A tryptophan on a helix of a Saprospiraceae toxin is the most distinctive residue of the site that this nanobody faces. Its broad indole ring offers both a surface to pack against and a hydrogen bond donor. All structures and binding outcomes described here are computed, and none has been confirmed by experiment.

Target sequence: MRFTFEISKLALNDLDEIWKYTAQQWSKQQANKYYKEIFQLINEICNNSELGKSIDEVKNGHRRINVKSHMIVYKIVNEKIYIDRILHQKMDIEKHLIE

Starting nanobody, numbered sequentially along the chain: EVQLLESGGGEVQPGGSLRLSCAASGFTISLDVMSWYRQAPGKQREWVSEILPLGKTHYAESVKGRFTISRDNAKNTLYLQMSSLRAEDTAVYYCAKLGDDSDDPDDYHWGQGTLVTVKP

Computed backbone of the complex, before any changes:
Amino acid sequence: MRFTFEISKLALNDLDEIWKYTAQQWSKQQANKYYKEIFQLINEICNNSELGKSIDEVKNGHRRINVKSHMIVYKIVNEKIYIDRILHQKMDIEKHLIE
Amino acid sequence: EVQLLESGGGEVQPGGSLRLSCAASGFTISLDVMSWYRQAPGKQREWVSEILPLGKTHYAESVKGRFTISRDNAKNTLYLQMSSLRAEDTAVYYCAKLGDDSDDPDDYHWGQGTLVTVKP
């Protein structure tokens, strides 16, 4: 069963920062391609909500999955996917999830 | 087939307003990054504004606070609301969609353009 999703305000800002950095470092076309890859992975999570690895030891109820150099951090509530953050994979996930 | 058709250009007094439209076909406007560019006589085409798939907007510094990009997903139409217009805003305005070749930073689909003239 496919779930719906919602992107948090923090994750929206994460996406905007990814756009700005990627467009500046490579091109707007490369940034757009990366966006499409991120959204495709979100769709896959909606089709298989347990696709990501559990990170309950960091934040209860949360999962993570990698896309290129970033990770999508999400949770599942009532058949809905909540995208909490989209963080660079070198970031300290525990430090950035204290909200 | 991607097609972009701009409209809404014309002559306006300094300080005036215009709304440009870009009717899109051959793709779903809400799933792509859409942009406005402009080209003044004798100058290179310059970026004006963009709207990202989730609605985040960005503007060139020269138009911040005066121009607003938006879209109507039901009509598959992109807009540029221009206010507080100045003589330096005189240009042909182009609607743009990124092309499919992610390795070519110049790969865009362009409309034919609509002329905006701000009288001196």

At the outset, binder residues V33, E50, L52 and H58 surround that tryptophan, W19. The binder's CDR2 also reaches a nonpolar patch around target F39, while CDR3 lies along target Q29 and Q30.

The first round pairs H58->N in CDR2 with G99->D in CDR3 and is predicted to impair binding severely. Binder H58 rests on target W19 and hydrogen bonds to target D16, whereas G99 has no stable partner. The variant cannot be placed reliably, and either the lost ring or the added charge could be responsible.

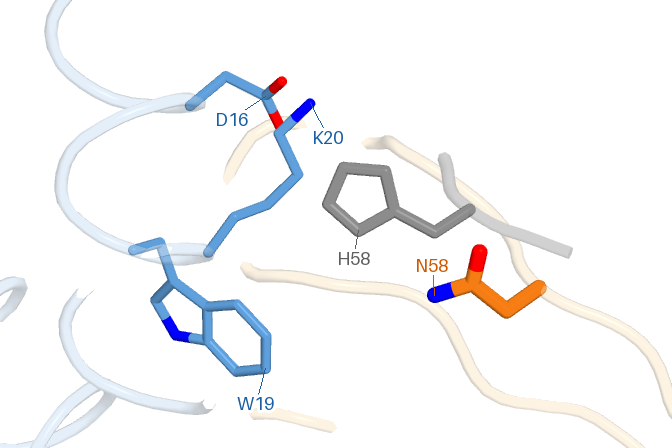
Binder edit H58->N beside target D16, W19 and K20, with the old side chain gray, the new one orange and target residues blue. In every panel, a dashed line is a polar contact in that particular model; the discussion ignores those that don't recur across predictions.

Combining V33->A in CDR1 with L52->V in CDR2 is also predicted to impair binding greatly. Both original side chains touch target W19, and L52 reaches target Y35 as well. Shortening them plausibly leaves gaps against these rings, and no dependable binding mode emerges.

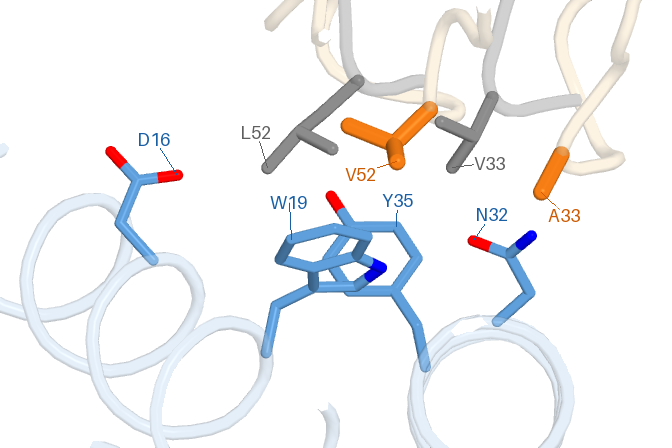
Binder edits L52->V and V33->A with target D16, W19, N32 and Y35.

The next round, L54->P in CDR2, is predicted to impair binding sharply. The leucine lies against target I7, L12 and F39. Proline has less reach and constrains the backbone, either of which might explain why the variant finds no convincing fit.

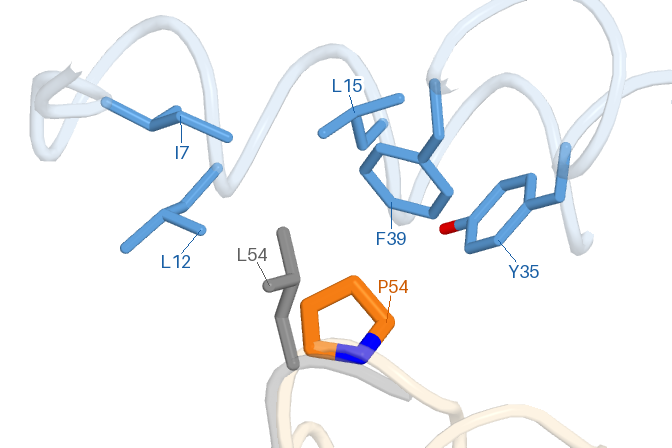
Binder edit L54->P, laid onto the earlier pose, with target I7, L12, Y35 and F39.

With E50->W in CDR2, binding is predicted to be heavily impaired. The glutamate packs against target W19, hydrogen bonds to it and forms a salt bridge with target K28. Tryptophan is bulky and lacks the carboxylate that these polar contacts use, a likely reason that the complex becomes uncertain.

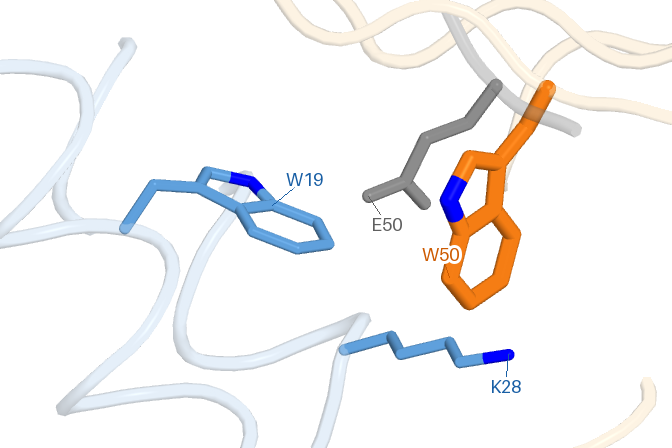
Binder edit E50->W with target W19 and K28.

Together, K56->F in CDR2 and D103->P in CDR3 are predicted to impair binding by a wide margin. Binder K56 lies against target D16, and binder D103 hydrogen bonds to target Q30. Both edits put nonpolar groups opposite polar partners, but the variant has no trustworthy pose and their effects cannot be separated.

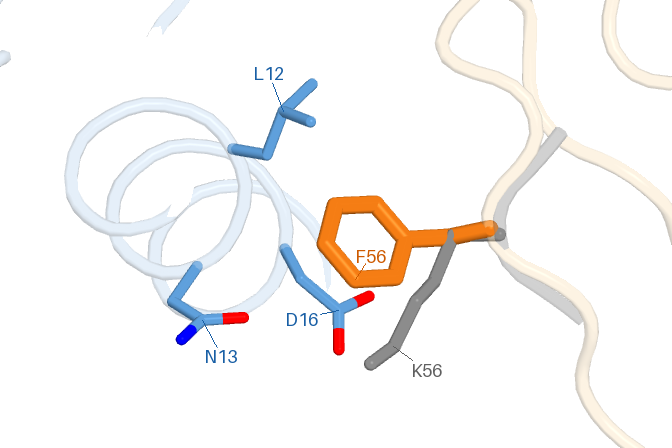
Binder edit K56->F with target L12, N13 and D16.

Made alone, L52->V is predicted to impair binding severely, leaving no clear docking. Valine is shorter than leucine and branches nearer the backbone, so it probably cannot span target W19 and Y35. This edit could account for the earlier result with V33->A, whose own effect remains unknown.

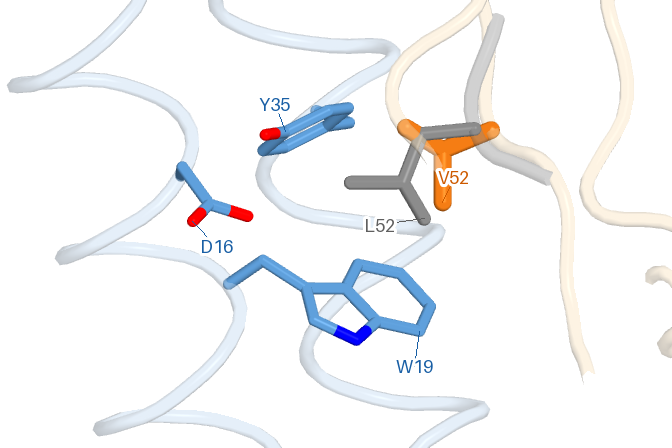
Binder edit L52->V, laid onto the earlier pose, with target D16, W19 and Y35.

At the same position, L52->E is predicted to impair binding greatly. The new contacts cannot be established, but a carboxylate would sit among the target's aromatic rings and near its acidic D16. Taken with the valine result, this suggests that the position needs both reach and nonpolar character.

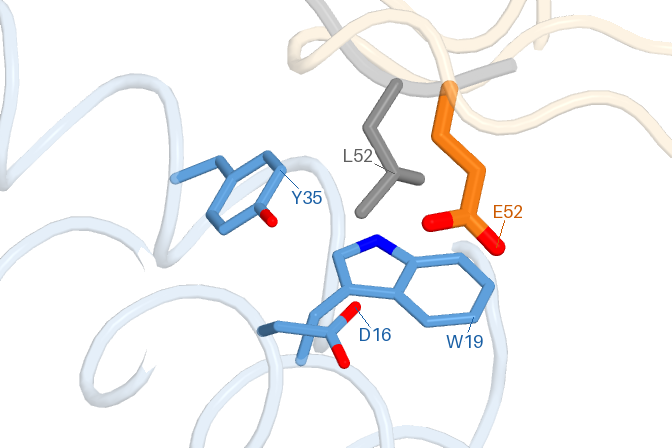
Binder edit L52->E with target D16, W19 and Y35.

A round joining D32->W in CDR1 to D103->S is predicted to impair binding strongly. It removes two binder carboxylates, one paired with target K36 and the other hydrogen bonded to target Q30. The variant has no settled orientation, and either loss, or the bulk of the indole, may be the cause.

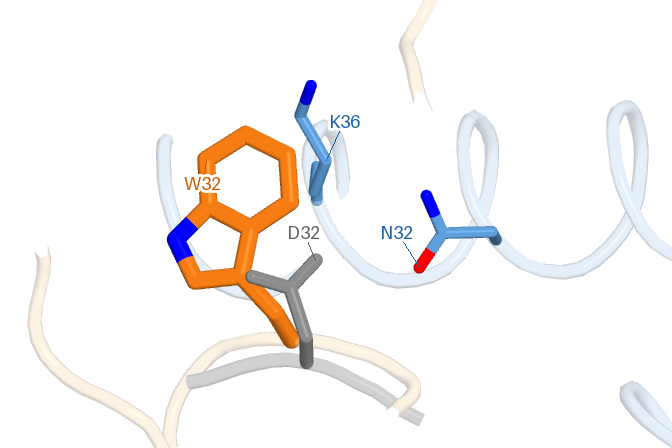
Binder edit D32->W with target N32 and K36.

On its own, H58->N is predicted to impair binding severely, so the first round's result does not require G99->D. Asparagine can form hydrogen bonds, but it may fall short of target D16 and has no ring to lay on target W19. Again the binder cannot be positioned with confidence.

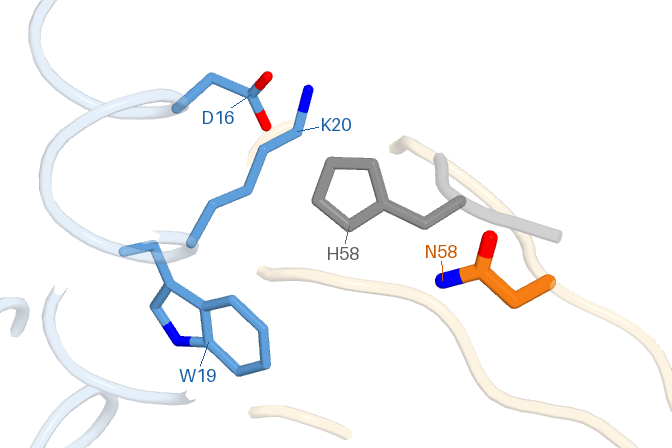
Binder edit H58->N with target D16, W19 and K20.

The edit K56->R is predicted to leave binding about the same. Arginine keeps the packing against target D16, adds a salt bridge to it and hydrogen bonds to target N13. These additions bring no evident gain, perhaps because exposed polar contacts compete with water. The starting sequence remains the best design so far.

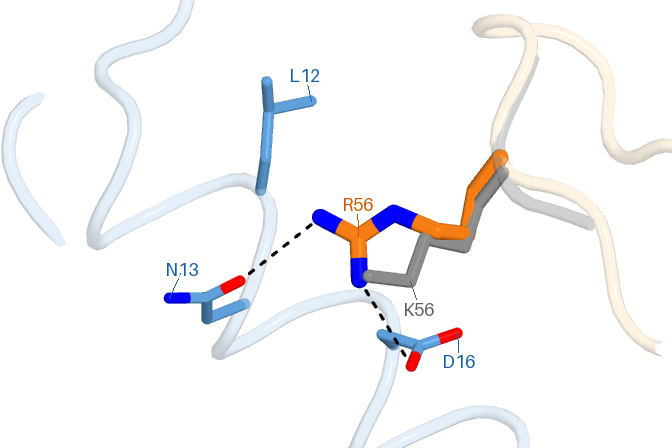
Binder edit K56->R with target L12, N13 and D16.

When H58->N is accompanied by D107->S in CDR3, the pair is predicted to impair binding greatly, and no reliable complex results. Binder D107 meets target Q29 through a backbone hydrogen bond, which serine could in principle retain. Since H58->N is damaging by itself, the round says little about position 107.

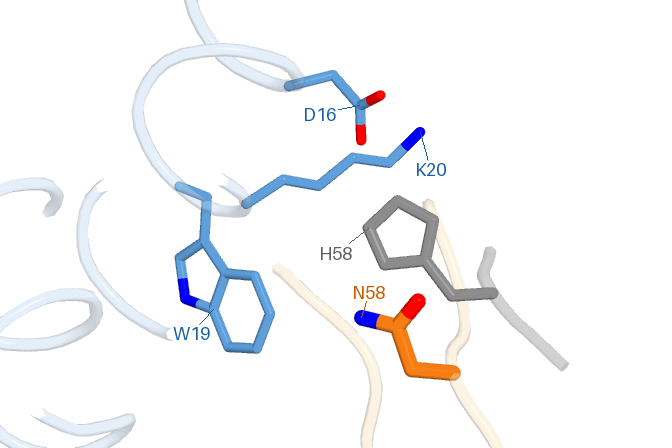
Binder edit H58->N near target D16, W19 and K20.

The edit D32->E is predicted to improve binding. The aspartate forms a salt bridge with target K36, whereas the glutamate, one methylene longer, has no persistent contact. Binder P53 also loses its packing against target Y35 and F39, and binder L54 leaves target L12. The contacts do not explain the gain, but E32 is carried forward in the best design so far.

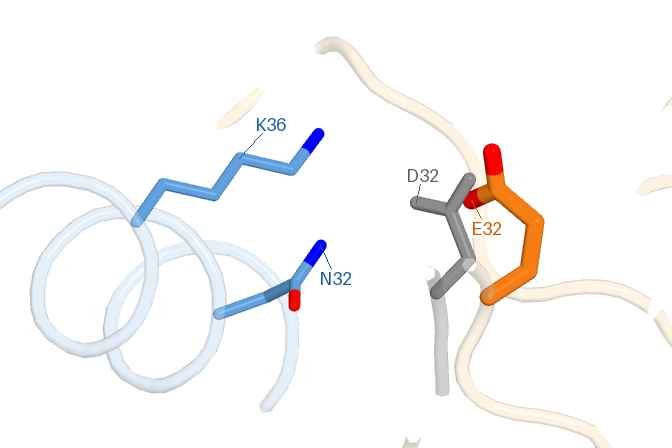
Binder edit D32->E with target N32 and K36.

On this background, V33->F with G99->Q is predicted to impair binding. The binder shifts: F33 lies against target N32, Y35 and K36 where valine met W19, and Q99 grazes target K36 where glycine grazed Q29. Binder framework residue W47 takes over from L98 against target K28. Hydrogen bonds from binder E50 to target W19 and binder H58 to target D16 disappear, and the new packing apparently fails to compensate.

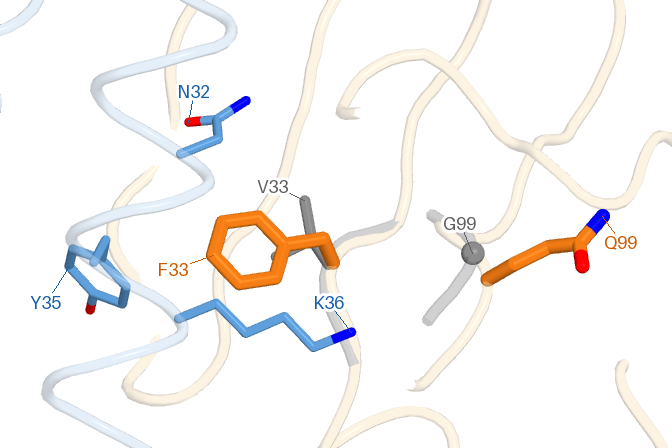
Binder edits V33->F and G99->Q with target N32, Y35 and K36, the old binder laid onto the new pose.

The following round, H58->I, is predicted to impair binding sharply. Histidine touches both D16 and W19 of the target, while isoleucine holds neither. The pose moves, and binder V33 exchanges target W19 for N32, E50 loses its hydrogen bond to W19, and binder K56 leaves D16. Contacts regained with target K36 and Y35 seem unable to make up the difference. As neither asparagine nor isoleucine substitutes, histidine's combination of flat ring and polar nitrogens probably matters.

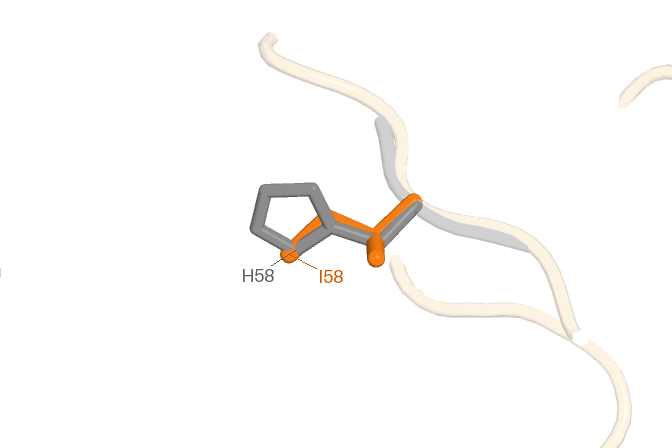
Binder edit H58->I, with the old binder laid onto the new pose.

Introduced together, V33->I and G99->P are predicted to improve binding, and both enter the best design so far. In a shifted pose, binder residue 33 leaves target W19 for N32 and K36, and binder residue 99 trades a glancing touch on target Q29 for a backbone hydrogen bond to K36. Binder L31 now meets target F39, binder E32 pairs with K36, and binder W47 rests on target K28.

The move costs the hydrogen bonds of binder E50 to target W19 and binder H58 to target D16, along with the packing of binder L52 on W19. The same two hydrogen bonds vanish with V33->F and G99->Q, so their loss alone does not decide the outcome. Isoleucine may fit the helix better, or proline may steady CDR3, but neither edit is tested separately.

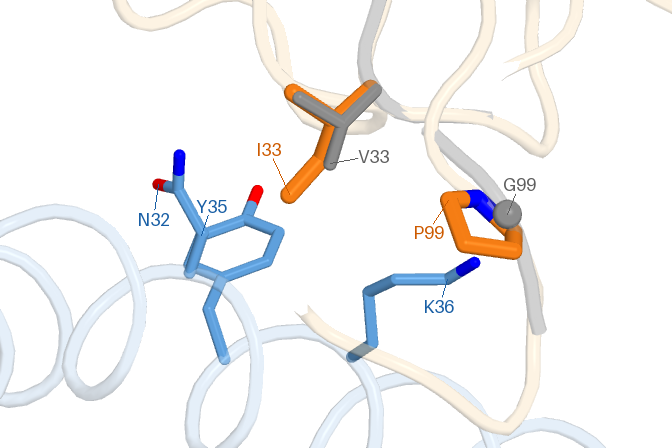
Binder edits V33->I and G99->P with target N32, Y35 and K36, the old binder laid onto the new pose.

Next, K56->H is predicted to improve binding and is kept in the best design so far. In the current pose, lysine engages only target D16, through packing and a salt bridge. Histidine gives up the salt bridge but nestles among target L12, L15, D16 and Y35, hydrogen bonding to Y35 and to the backbone of L12. A compact polar ring seems to suit this partly nonpolar spot, although arginine and phenylalanine were tried in a different background.

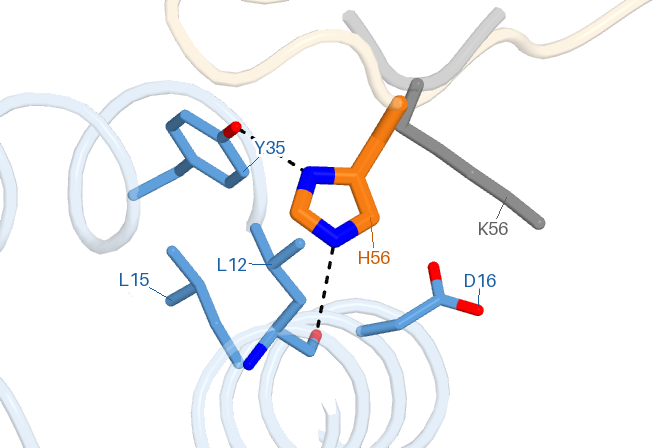
Binder edit K56->H with target L12, L15, D16 and Y35.

With S30->G in CDR1, predicted binding is essentially unchanged, and the edit is not retained. Serine only brushes target F39, and glycine makes no lasting contact, as befits a position at the rim. The hydrogen bond from binder H58 to target D16 returns without a noticeable net benefit.

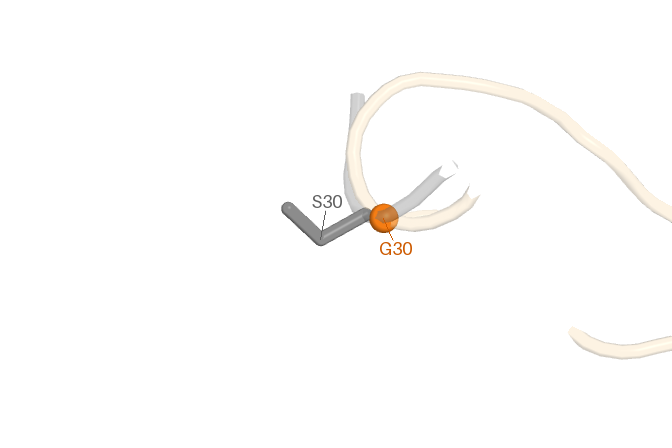
Binder edit S30->G in close-up.

The edit L54->E is predicted to impair binding severely. The leucine now covers target F5, I7 and F39, with a backbone hydrogen bond to target Y35. Glutamate gives no credible pose, probably because burying a charge on this patch is costly. Like the proline variant, it points to a need for a sizeable nonpolar side chain.

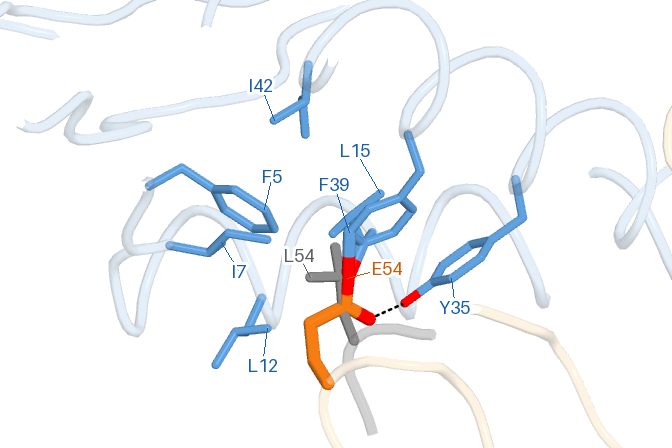
Binder edit L54->E with target F5, I7, Y35 and F39 among the surrounding residues.

The best design overall carries D32->E, V33->I, K56->H and G99->P. It is predicted to bind far better than the starting nanobody, and its interface is modelled with confidence.

Final sequence: EVQLLESGGGEVQPGGSLRLSCAASGFTISLEIMSWYRQAPGKQREWVSEILPLGHTHYAESVKGRFTISRDNAKNTLYLQMSSLRAEDTAVYYCAKLPDDSDDPDDYHWGQGTLVTVKP

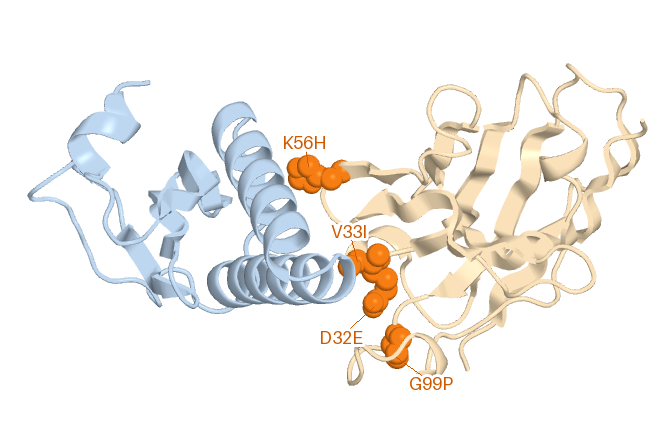
The whole final complex, with the target pale blue, the binder pale orange and side chains that differ from the start as orange spheres.

Against this target, the predictions favor an interface carried mainly by CDR2. Nonpolar binder residues L52, P53 and L54, assisted by L31, cover the target surface formed by F5, I7, Y35 and F39. Histidines suit the mixed surface alongside, with binder H56 reaching target L12 and Y35 and binder H58 lying on target W19. Acidic binder residues meet the target's lysines, E50 pairing with K28, and E32 and D100 with K36. Isoleucine at binder position 33 and proline at 99 are favored as a pair beside target K36.

The changes to avoid are shortening or charging the binder's leucines at 52 and 54, replacing E50 with a bulky aromatic, removing the ring at 58, and combining phenylalanine at 33 with glutamine at 99. Extra polar contacts do not by themselves improve predicted binding, and the favored design combines them with close packing on the target's aromatic and aliphatic side chains.